Designing a minibinder against a bacterial ArsR-type helix-turn-helix protein

The starting design is an 87-residue helical minibinder set against a bacterial HTH ArsR-type domain-containing protein. All structures and outcomes here come from prediction, and none from experiment.

Target sequence: MPEPKDVERCEYMHVHEAIVNQVNQNMPDEEVLYDLAELFKIFGDSTRIKILYVLFESEMCVCDIAQLLGMTQSAISHQLRSLKQSRLVKARREGKTVFYSLADGHVRTILDQGMEHVAELLPLHIL

Starting binder: GFEAAAAGLSPAKRRRYRRIFDRFLASFISFYREARAAGDDDPELIILEFLLENREALGPPAALEDFVDALVAGFLDEAEIIDALDQ

Modelled complex:
């Protein structure tokens, strides 16, 4: 005779209440999840990802980032200001030169894990 | 300030740099206040970021050390005024 747990499987499109209740109790506030989604929208831009990856590899000034990515210095600087306001990068000056780097270890970890995830998919799924 | 940093420049250069400085003054004030509100507390860093964001609009003079020196000096005076008013 099947246990109640087996009867509640999605096989018949039934709700598995025990798991749903457990998850519901652990859900973050909707405002927190909204903020998290907004954060990932910042990463969801190819120009911003290129800048962040450059800074993942090395601290760099605007002139060199612009040269590397084939963009104007003002376009790079505008993107860096947005990233700095989002606390994804930080700046320091050395004389009249401004250097940018990833803001903290959390940003580095996000980029590293994203790159690892993408790399795991590519060798087996690209023809 | 701007005048002291520009003292050794030719009159033509001084007029040109002053005109550019005056043209960007209002946008600098807005930029500086926004940066301060975000927690930036190094005025010269904020000024350098402003110059970089406006690099193409500032034109060829922005590659020159004497131009950067003059504008940084002028904008530092403005930053001091802004900080005093916003206390």
């Amino acid at each position: 005779m099947p246990e109640p747990k087996d009867v509640e499987r999605c096989e018949y499109m039934h709700v598995h209440e025990a798991i749903v209740n457990q998850v519901n109790q652990n859900m973050p506030d909707e405002e927190v999840l909204y903020d998290l989604a907004e954060l990932f929208k910042i990463f969801g831009d190819s120009t911003r990802i290129k800048i962040l990856y450059v800074l993942f590899e090395s601290e760099m000034c605007v002139c060199d980032i612009a040269q590397l990515l084939g963009m104007t210095q003002s376009a790079i600087s505008h993107q860096l200001r947005s990233l700095k306001q989002s606390r994804l990068v930080k700046a320091r000056r050395e004389g009249k030169t401004v250097f940018y780097s990833l803001a903290d270890g959390h940003v580095r970890t996000i980029l590293d894990q994203g790159m690892e995830h993408v790399a795991e998919l590519l060798p087996l799924h690209i023809l | 300030g701007f005048e002291a940093a520009a003292a050794g420049l030719s009159p033509a250069k001084r007029r040109r740099y002053r005109r550019i400085f005056d043209r960007f003054l209002a946008s600098f004030i807005s930029f500086y206040r926004e940066a301060r509100a975000a927690g930036d507390d190094d005025p010269e860093l904020i000024i350098l970021e402003f110059l970089l964001e406006n690099r193409e609009a500032l034109g060829p003079p922005a590659a020159l050390e004497d131009f950067v020196d003059a504008l940084v000096a002028g904008f530092l005076d403005e930053a001091e005024i802004i900080d005093a008013l916003d206390q």

The binder's third helix makes most of the contacts. Its Leu45, Leu48 and Leu52 rest against a target surface that includes Val62, Ala91, Arg93 and Val98, while its Glu53, Arg55 and Glu56 meet the target helix around Ser74. Acidic binder side chains pair with the target's Arg81, Lys84, Arg93 and Lys96. Each mutant changes the running best, initially this design.

After changing Leu45 to His, is the binder predicted to hold the target more or less avidly?

Result: Far less avidly, with no reliable placement. Leu45 lies against the target's Ala91, Arg93 and Val98, and a polar ring probably suits that largely nonpolar contact poorly.

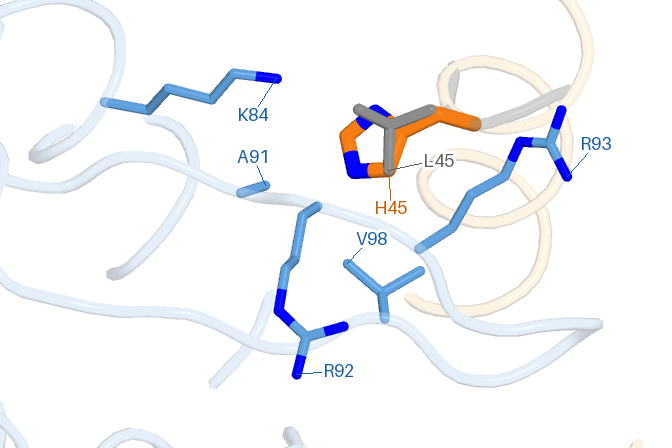
Leu45 to His, overlaid on the earlier pose near target Ala91, Arg93 and Val98, with the old side chain gray, the new one orange and target residues blue. In every panel, a dashed line is a polar contact in that particular model; a bond that most other predictions lack is treated as absent in the text.

Would the mutant with Ala12 to Glu and Leu52 to Ala bind less well than the running best?

Result: No, it is predicted to bind better, and both changes are kept. Position 12 makes no lasting contact. Position 52 gives up the target's Val62 and Val98 and only grazes Gln73, Ser74 and Ser77, while binder residues 53 and 55 gain backbone hydrogen bonds with target Ser74. A smaller side chain may let the helix settle closer, though neither change is tested alone.

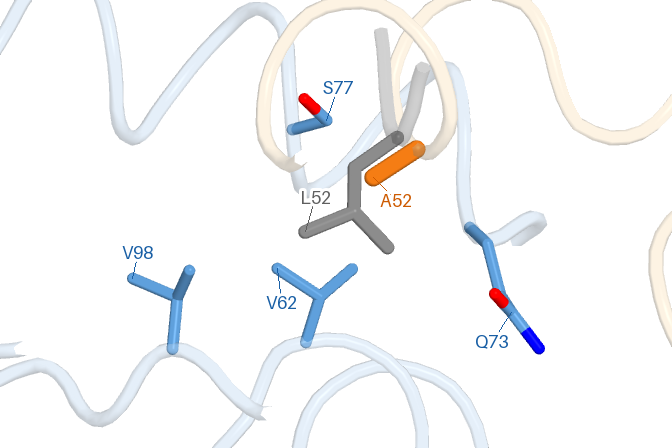
Leu52 to Ala, with target Val62, Gln73, Ser77 and Val98.

Which way does predicted affinity move with Glu65 to Asp?

Result: Nowhere much, and Glu65 stays. Neither acid holds a steady target contact from this spot in the fourth helix.

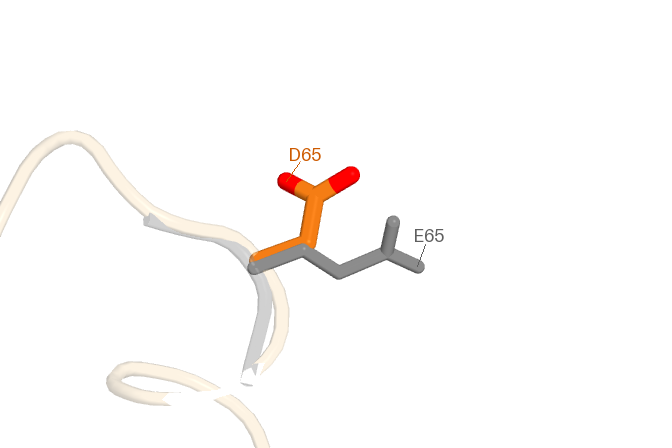
Glu65 to Asp, with no target residue near enough to draw.

After Glu49 to Lys, Glu56 to Arg, Val68 to Phe and Asp69 to Glu, is modelled binding more or less avid?

Result: Much less avid, with no dependable pose. In the running best, Glu49 bonds to the target's Lys84 and Tyr100, Glu56 to Ser74, and Asp69 to Lys96, which Val68 brushes. Placing lysine beside Lys84 is a likely problem, but the blame cannot be divided.

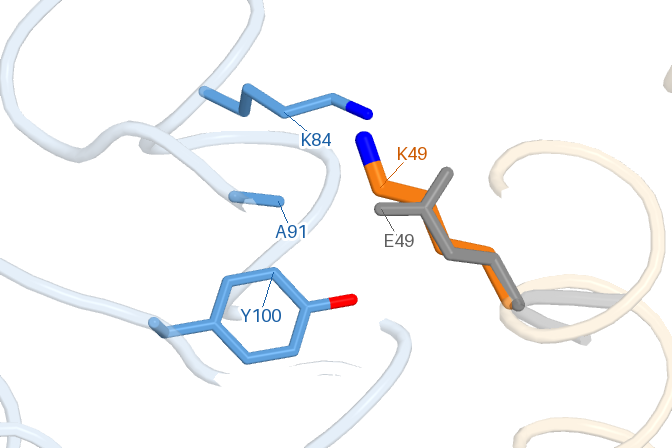
Glu49 to Lys, overlaid on the earlier pose near target Lys84, Ala91 and Tyr100.

Would the mutant with Glu44 to Arg and Leu48 to Ala bind less well than the running best?

Result: Yes, far less well, by prediction. A salt bridge to the target's Arg93 becomes a meeting of like charges. Leu48 lies against target Arg93, Lys96 and Val98, whereas alanine scarcely reaches Val98. Binder Leu45 also loses contacts, and a new bridge from binder Glu65 to Lys96 apparently cannot compensate.

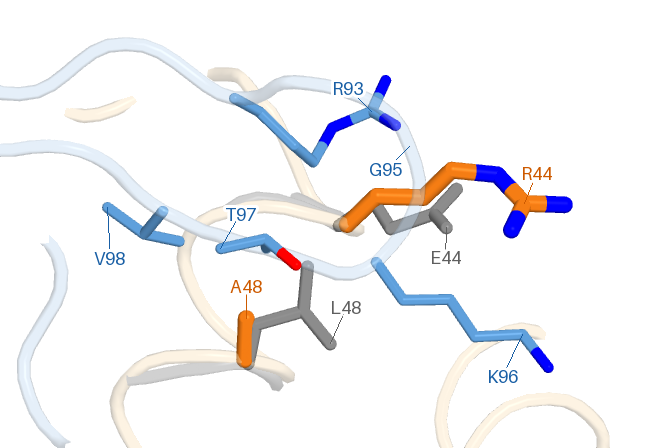
Leu48 to Ala and Glu44 to Arg, with target Arg93, Lys96 and Val98.

Which way does computed affinity move with Leu48 to Asp?

Result: Steeply downward, and the pose becomes uncertain. An acid might seem suited to the target's Arg93 and Lys96, but this position probably needs nonpolar bulk against their long carbon chains and Val98.

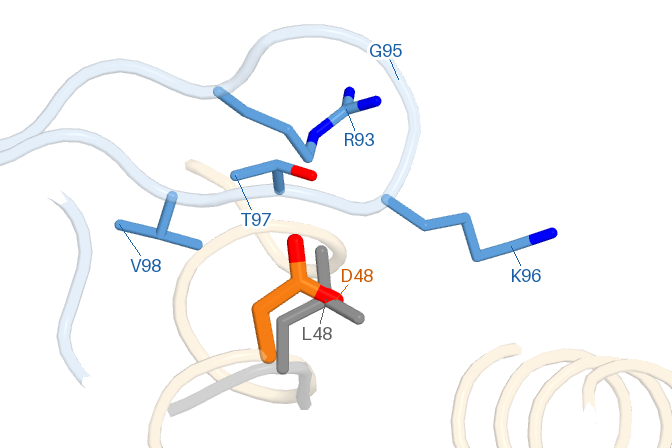
Leu48 to Asp, overlaid on the earlier pose near target Arg93, Lys96 and Val98.

After Ala52 to Arg and Glu56 to Leu, is binding expected to be more or less avid?

Result: Far less avid, without a trustworthy pose. Arginine may crowd the space Ala52 occupies beside the target's Gln73 and Ser77, and leucine cannot make Glu56's hydrogen bonds to Ser74. Either could be responsible.

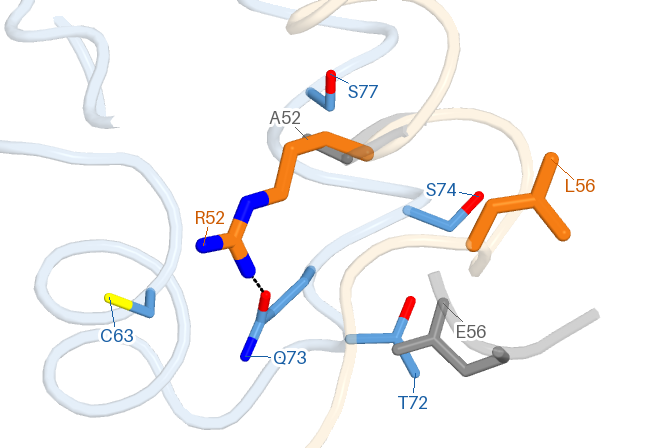
Ala52 to Arg and Glu56 to Leu, with target Thr72, Gln73, Ser74 and Ser77.

Would the mutant with Phe31 to Glu and Asp40 to Trp bind less well than the running best?

Result: Yes, it is predicted to bind less well. Position 31, in the second helix, swaps packing against the target's Arg81 for a salt bridge. Loop position 40 does the reverse, losing its bridge to target Lys84 and leaning on Lys84 and Arg87. The original arrangement seems preferable overall.

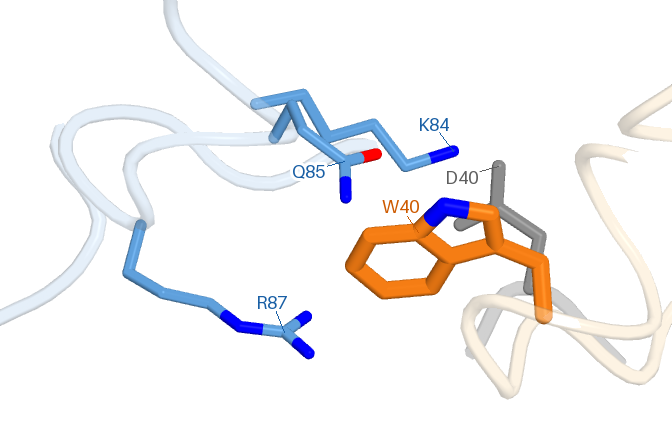
Asp40 to Trp, with target Lys84, Gln85 and Arg87.

Which way does predicted affinity move with Asp40 to Ala and Leu45 to Asn?

Result: Sharply downward, with no settled pose. Alanine cannot pair with the target's Lys84, and asparagine brings a polar group to Ala91 and Val98. As with histidine, replacing Leu45 may be enough to explain the loss.

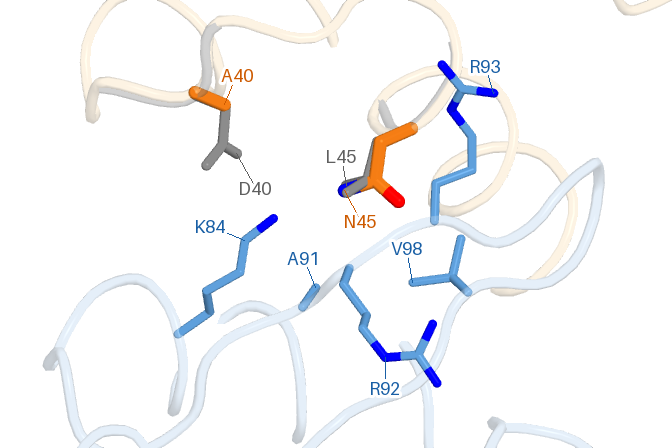
Leu45 to Asn and Asp40 to Ala, overlaid on the earlier pose near target Lys84, Ala91 and Val98.

After Phe31 to Arg and Glu53 to His, is modelled binding more or less avid?

Result: Much less avid, and the placement is unreliable. Phe31 and Glu53 both touch the target's Arg81, and Glu53 also hydrogen-bonds to His78. Removing an acid and adding a positive charge there probably turns attraction into repulsion.

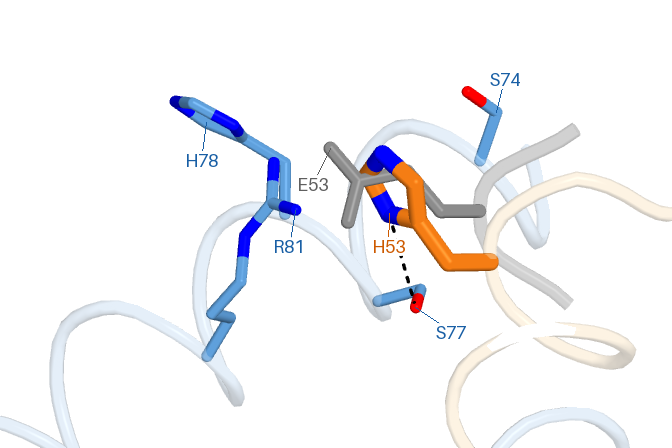
Glu53 to His, with target Ser74, Ser77, His78 and Arg81.

Would the mutant with Ala38 to Asp, Leu48 to Ala, Ala52 to Leu and Ala57 to Glu bind less well than the running best?

Result: Yes, far less well in the prediction, which finds no convincing pose. Ala38 only brushes the target's Gln85, and Ala57 has no steady partner. Suspicion falls on losing Leu48's packing against target Val98 and restoring bulk at 52, in line with earlier mutants.

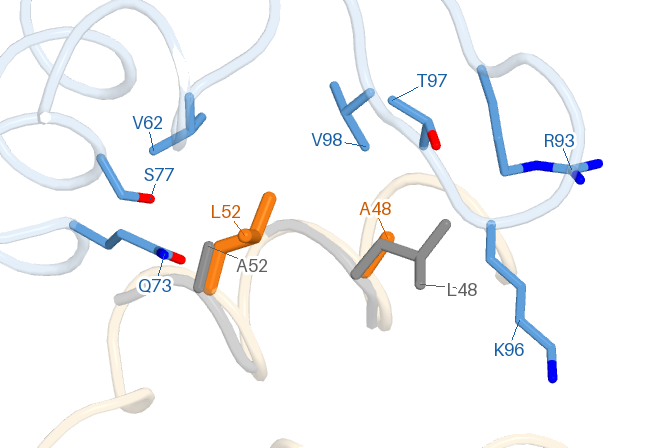
Ala52 to Leu and Leu48 to Ala, with target Val62, Gln73, Arg93 and Val98.

Which way does computed affinity move with Glu53 to Ala and Arg55 to Gly?

Result: Downward. Ala53 loses the bonds to the target's His78 and Arg81 and just skims Ser74 and Ser77. Gly55 lets go of target Gln73 and Ser74, and may also loosen the helix.

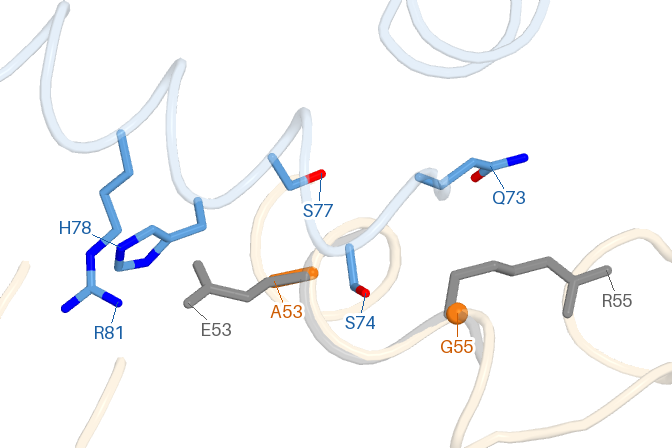
Glu53 to Ala and Arg55 to Gly, with target Gln73, Ser74, His78 and Arg81.

After Ala35 to Ser, is the binder predicted to hold the target more or less avidly?

Result: More avidly, and this mutant becomes the running best. Ala35 has no steady partner, but serine's small hydroxyl reaches from the second helix to hydrogen-bond with the target's Arg81. That bond plausibly explains the gain, even though binder Glu53 loses its salt bridge to the same arginine.

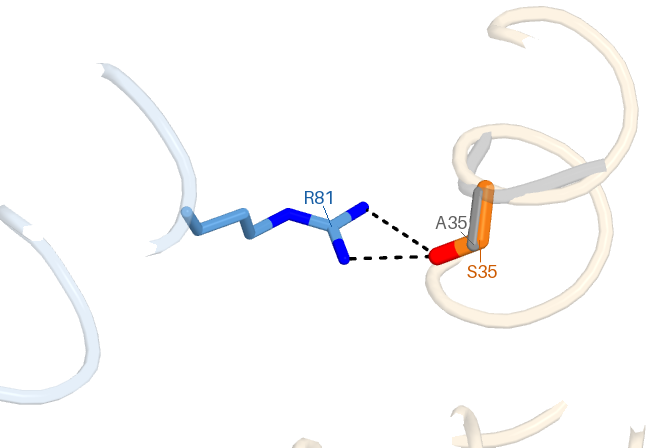
Ala35 to Ser, with target Arg81.

Would the mutant with Ser35 to Glu, Asp40 to Glu, Leu45 to Tyr and Asp69 to Glu bind less well than the running best?

Result: Yes, it is expected to bind far less well. Glu35 and Glu40 form salt bridges with the target's Arg81 and Lys84, but Glu69 loses Lys96. Tyr45 reaches target Lys84 and Tyr100, while binder Glu49 loses its bonds to both, suggesting that the larger ring displaces a useful neighbor.

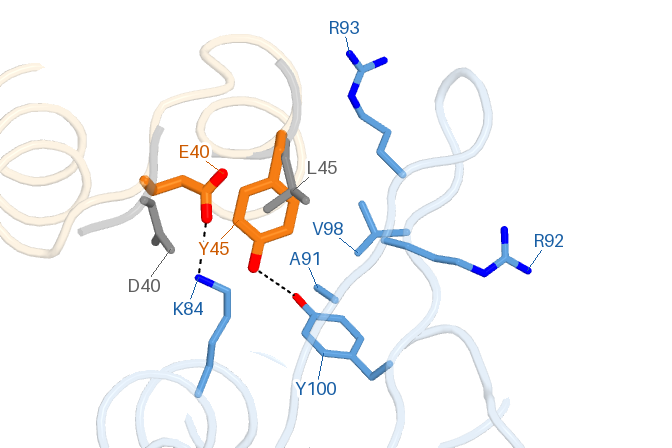
Leu45 to Tyr and Asp40 to Glu, with target Lys84, Ala91, Val98 and Tyr100.

Which way does predicted affinity move with Val68 to Asp?

Result: Downward. Valine lightly touches the target's Lys96, and aspartate forms no steady contact in its place. So small a difference hardly explains the drop, though aspartate may suit the binder's fourth helix poorly.

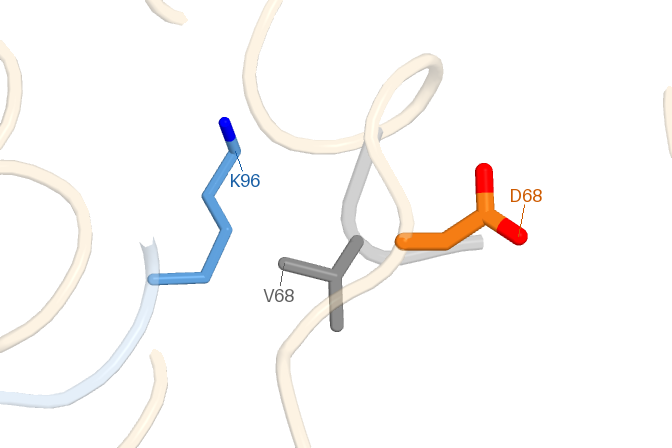
Val68 to Asp, with target Lys96.

After Asp40 to Gly and Glu56 to Arg, is modelled binding more or less avid?

Result: Far less avid, with no reliable pose. Glycine cannot bridge to the target's Lys84, and arginine cannot accept hydrogen bonds from Ser74 as Glu56 does. Every replacement of Glu56 so far accompanies a large loss, though always alongside other changes.

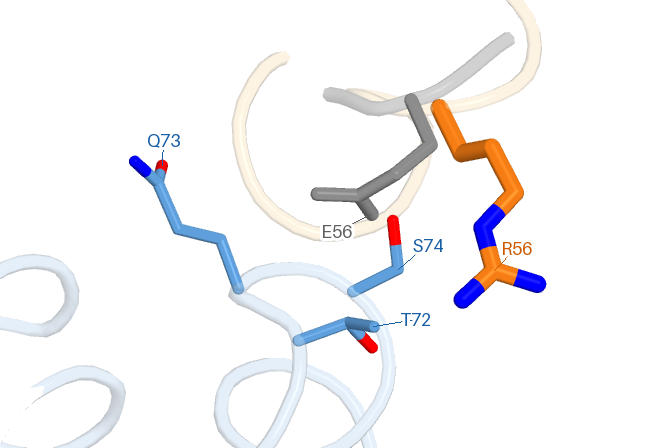
Glu56 to Arg, with target Thr72, Gln73 and Ser74.

Would the mutant with Ile29 to Thr, Ala38 to Asp, Arg55 to His and Leu71 to Gln bind less well than the running best?

Result: No, it is predicted to bind better, and all four changes are kept. Asp38 rests against the target's Gln85 and gains a salt bridge and a backbone hydrogen bond with Arg87. His55 preserves the contacts with target Gln73 and Ser74, while positions 29 and 71 have no steady partner. Asp38 is a plausible contributor, but it is not isolated, and it also appears in an earlier losing mutant.

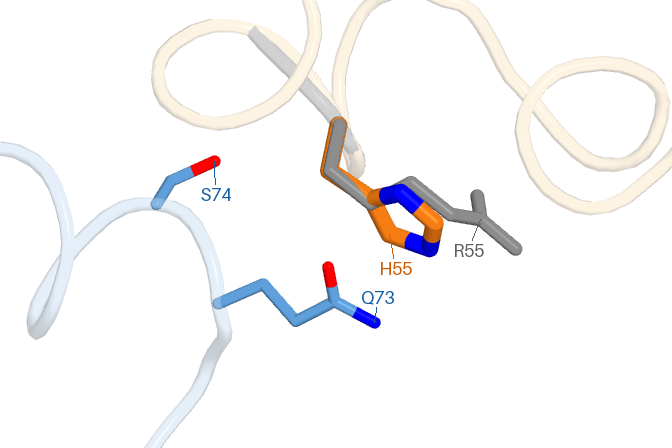
Arg55 to His, with target Gln73 and Ser74.

Which way does computed affinity move with Phe31 to Tyr?

Result: Downward, so Phe31 stays. The ring still lies against the target's Arg81, but binder Asp38 loses its Gln85 contact and Arg87 salt bridge. The added hydroxyl may nudge the second helix.

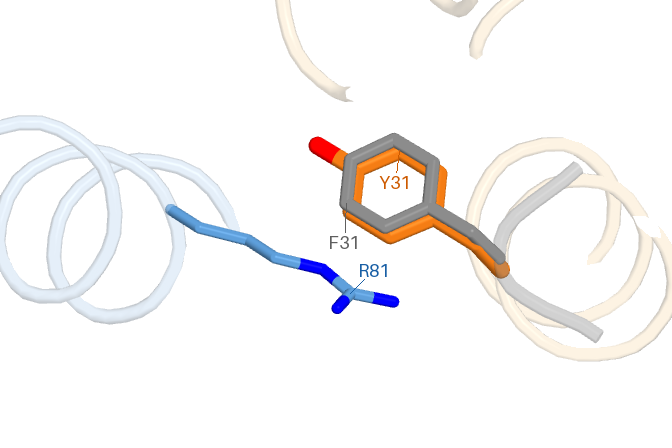
Phe31 to Tyr, with target Arg81.

The best design overall carries Ala12 to Glu, Ile29 to Thr, Ala35 to Ser, Ala38 to Asp, Leu52 to Ala, Arg55 to His and Leu71 to Gln. It is predicted to bind far better than the start, with a confidently modelled interface.

Final binder: GFEAAAAGLSPEKRRRYRRIFDRFLASFTSFYRESRADGDDDPELIILEFLAENHEALGPPAALEDFVDAQVAGFLDEAEIIDALDQ

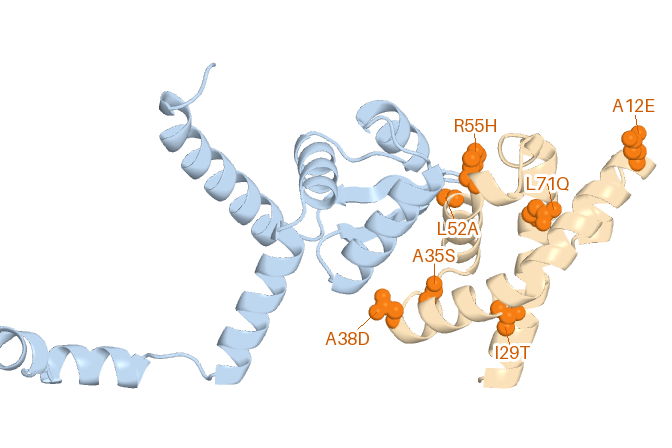
The final complex, with the target pale blue, the binder pale orange and side chains that differ from the start as orange spheres.

For this target, the predictions favor leucines at binder positions 45 and 48, against the target's Ala91, Arg93 and Val98, surrounded by acids. Binder Asp38 meets target Arg87, Asp40 and Glu49 meet Lys84, Asp42 and Glu44 meet Arg93, and Asp69 meets Lys96. Target Arg81 is best served by binder Phe31, Glu34 and Ser35. Along the target helix around Ser74, the predictions favor a small residue at binder position 52, glutamates at 53 and 56, and histidine or arginine at 55.

They disfavor polar, small or oversized replacements for the two leucines, and positive charges facing the target's arginines and lysines. Extra acid is no general remedy, since aspartate at binder position 48 or 68 lowers predicted affinity even beside a lysine.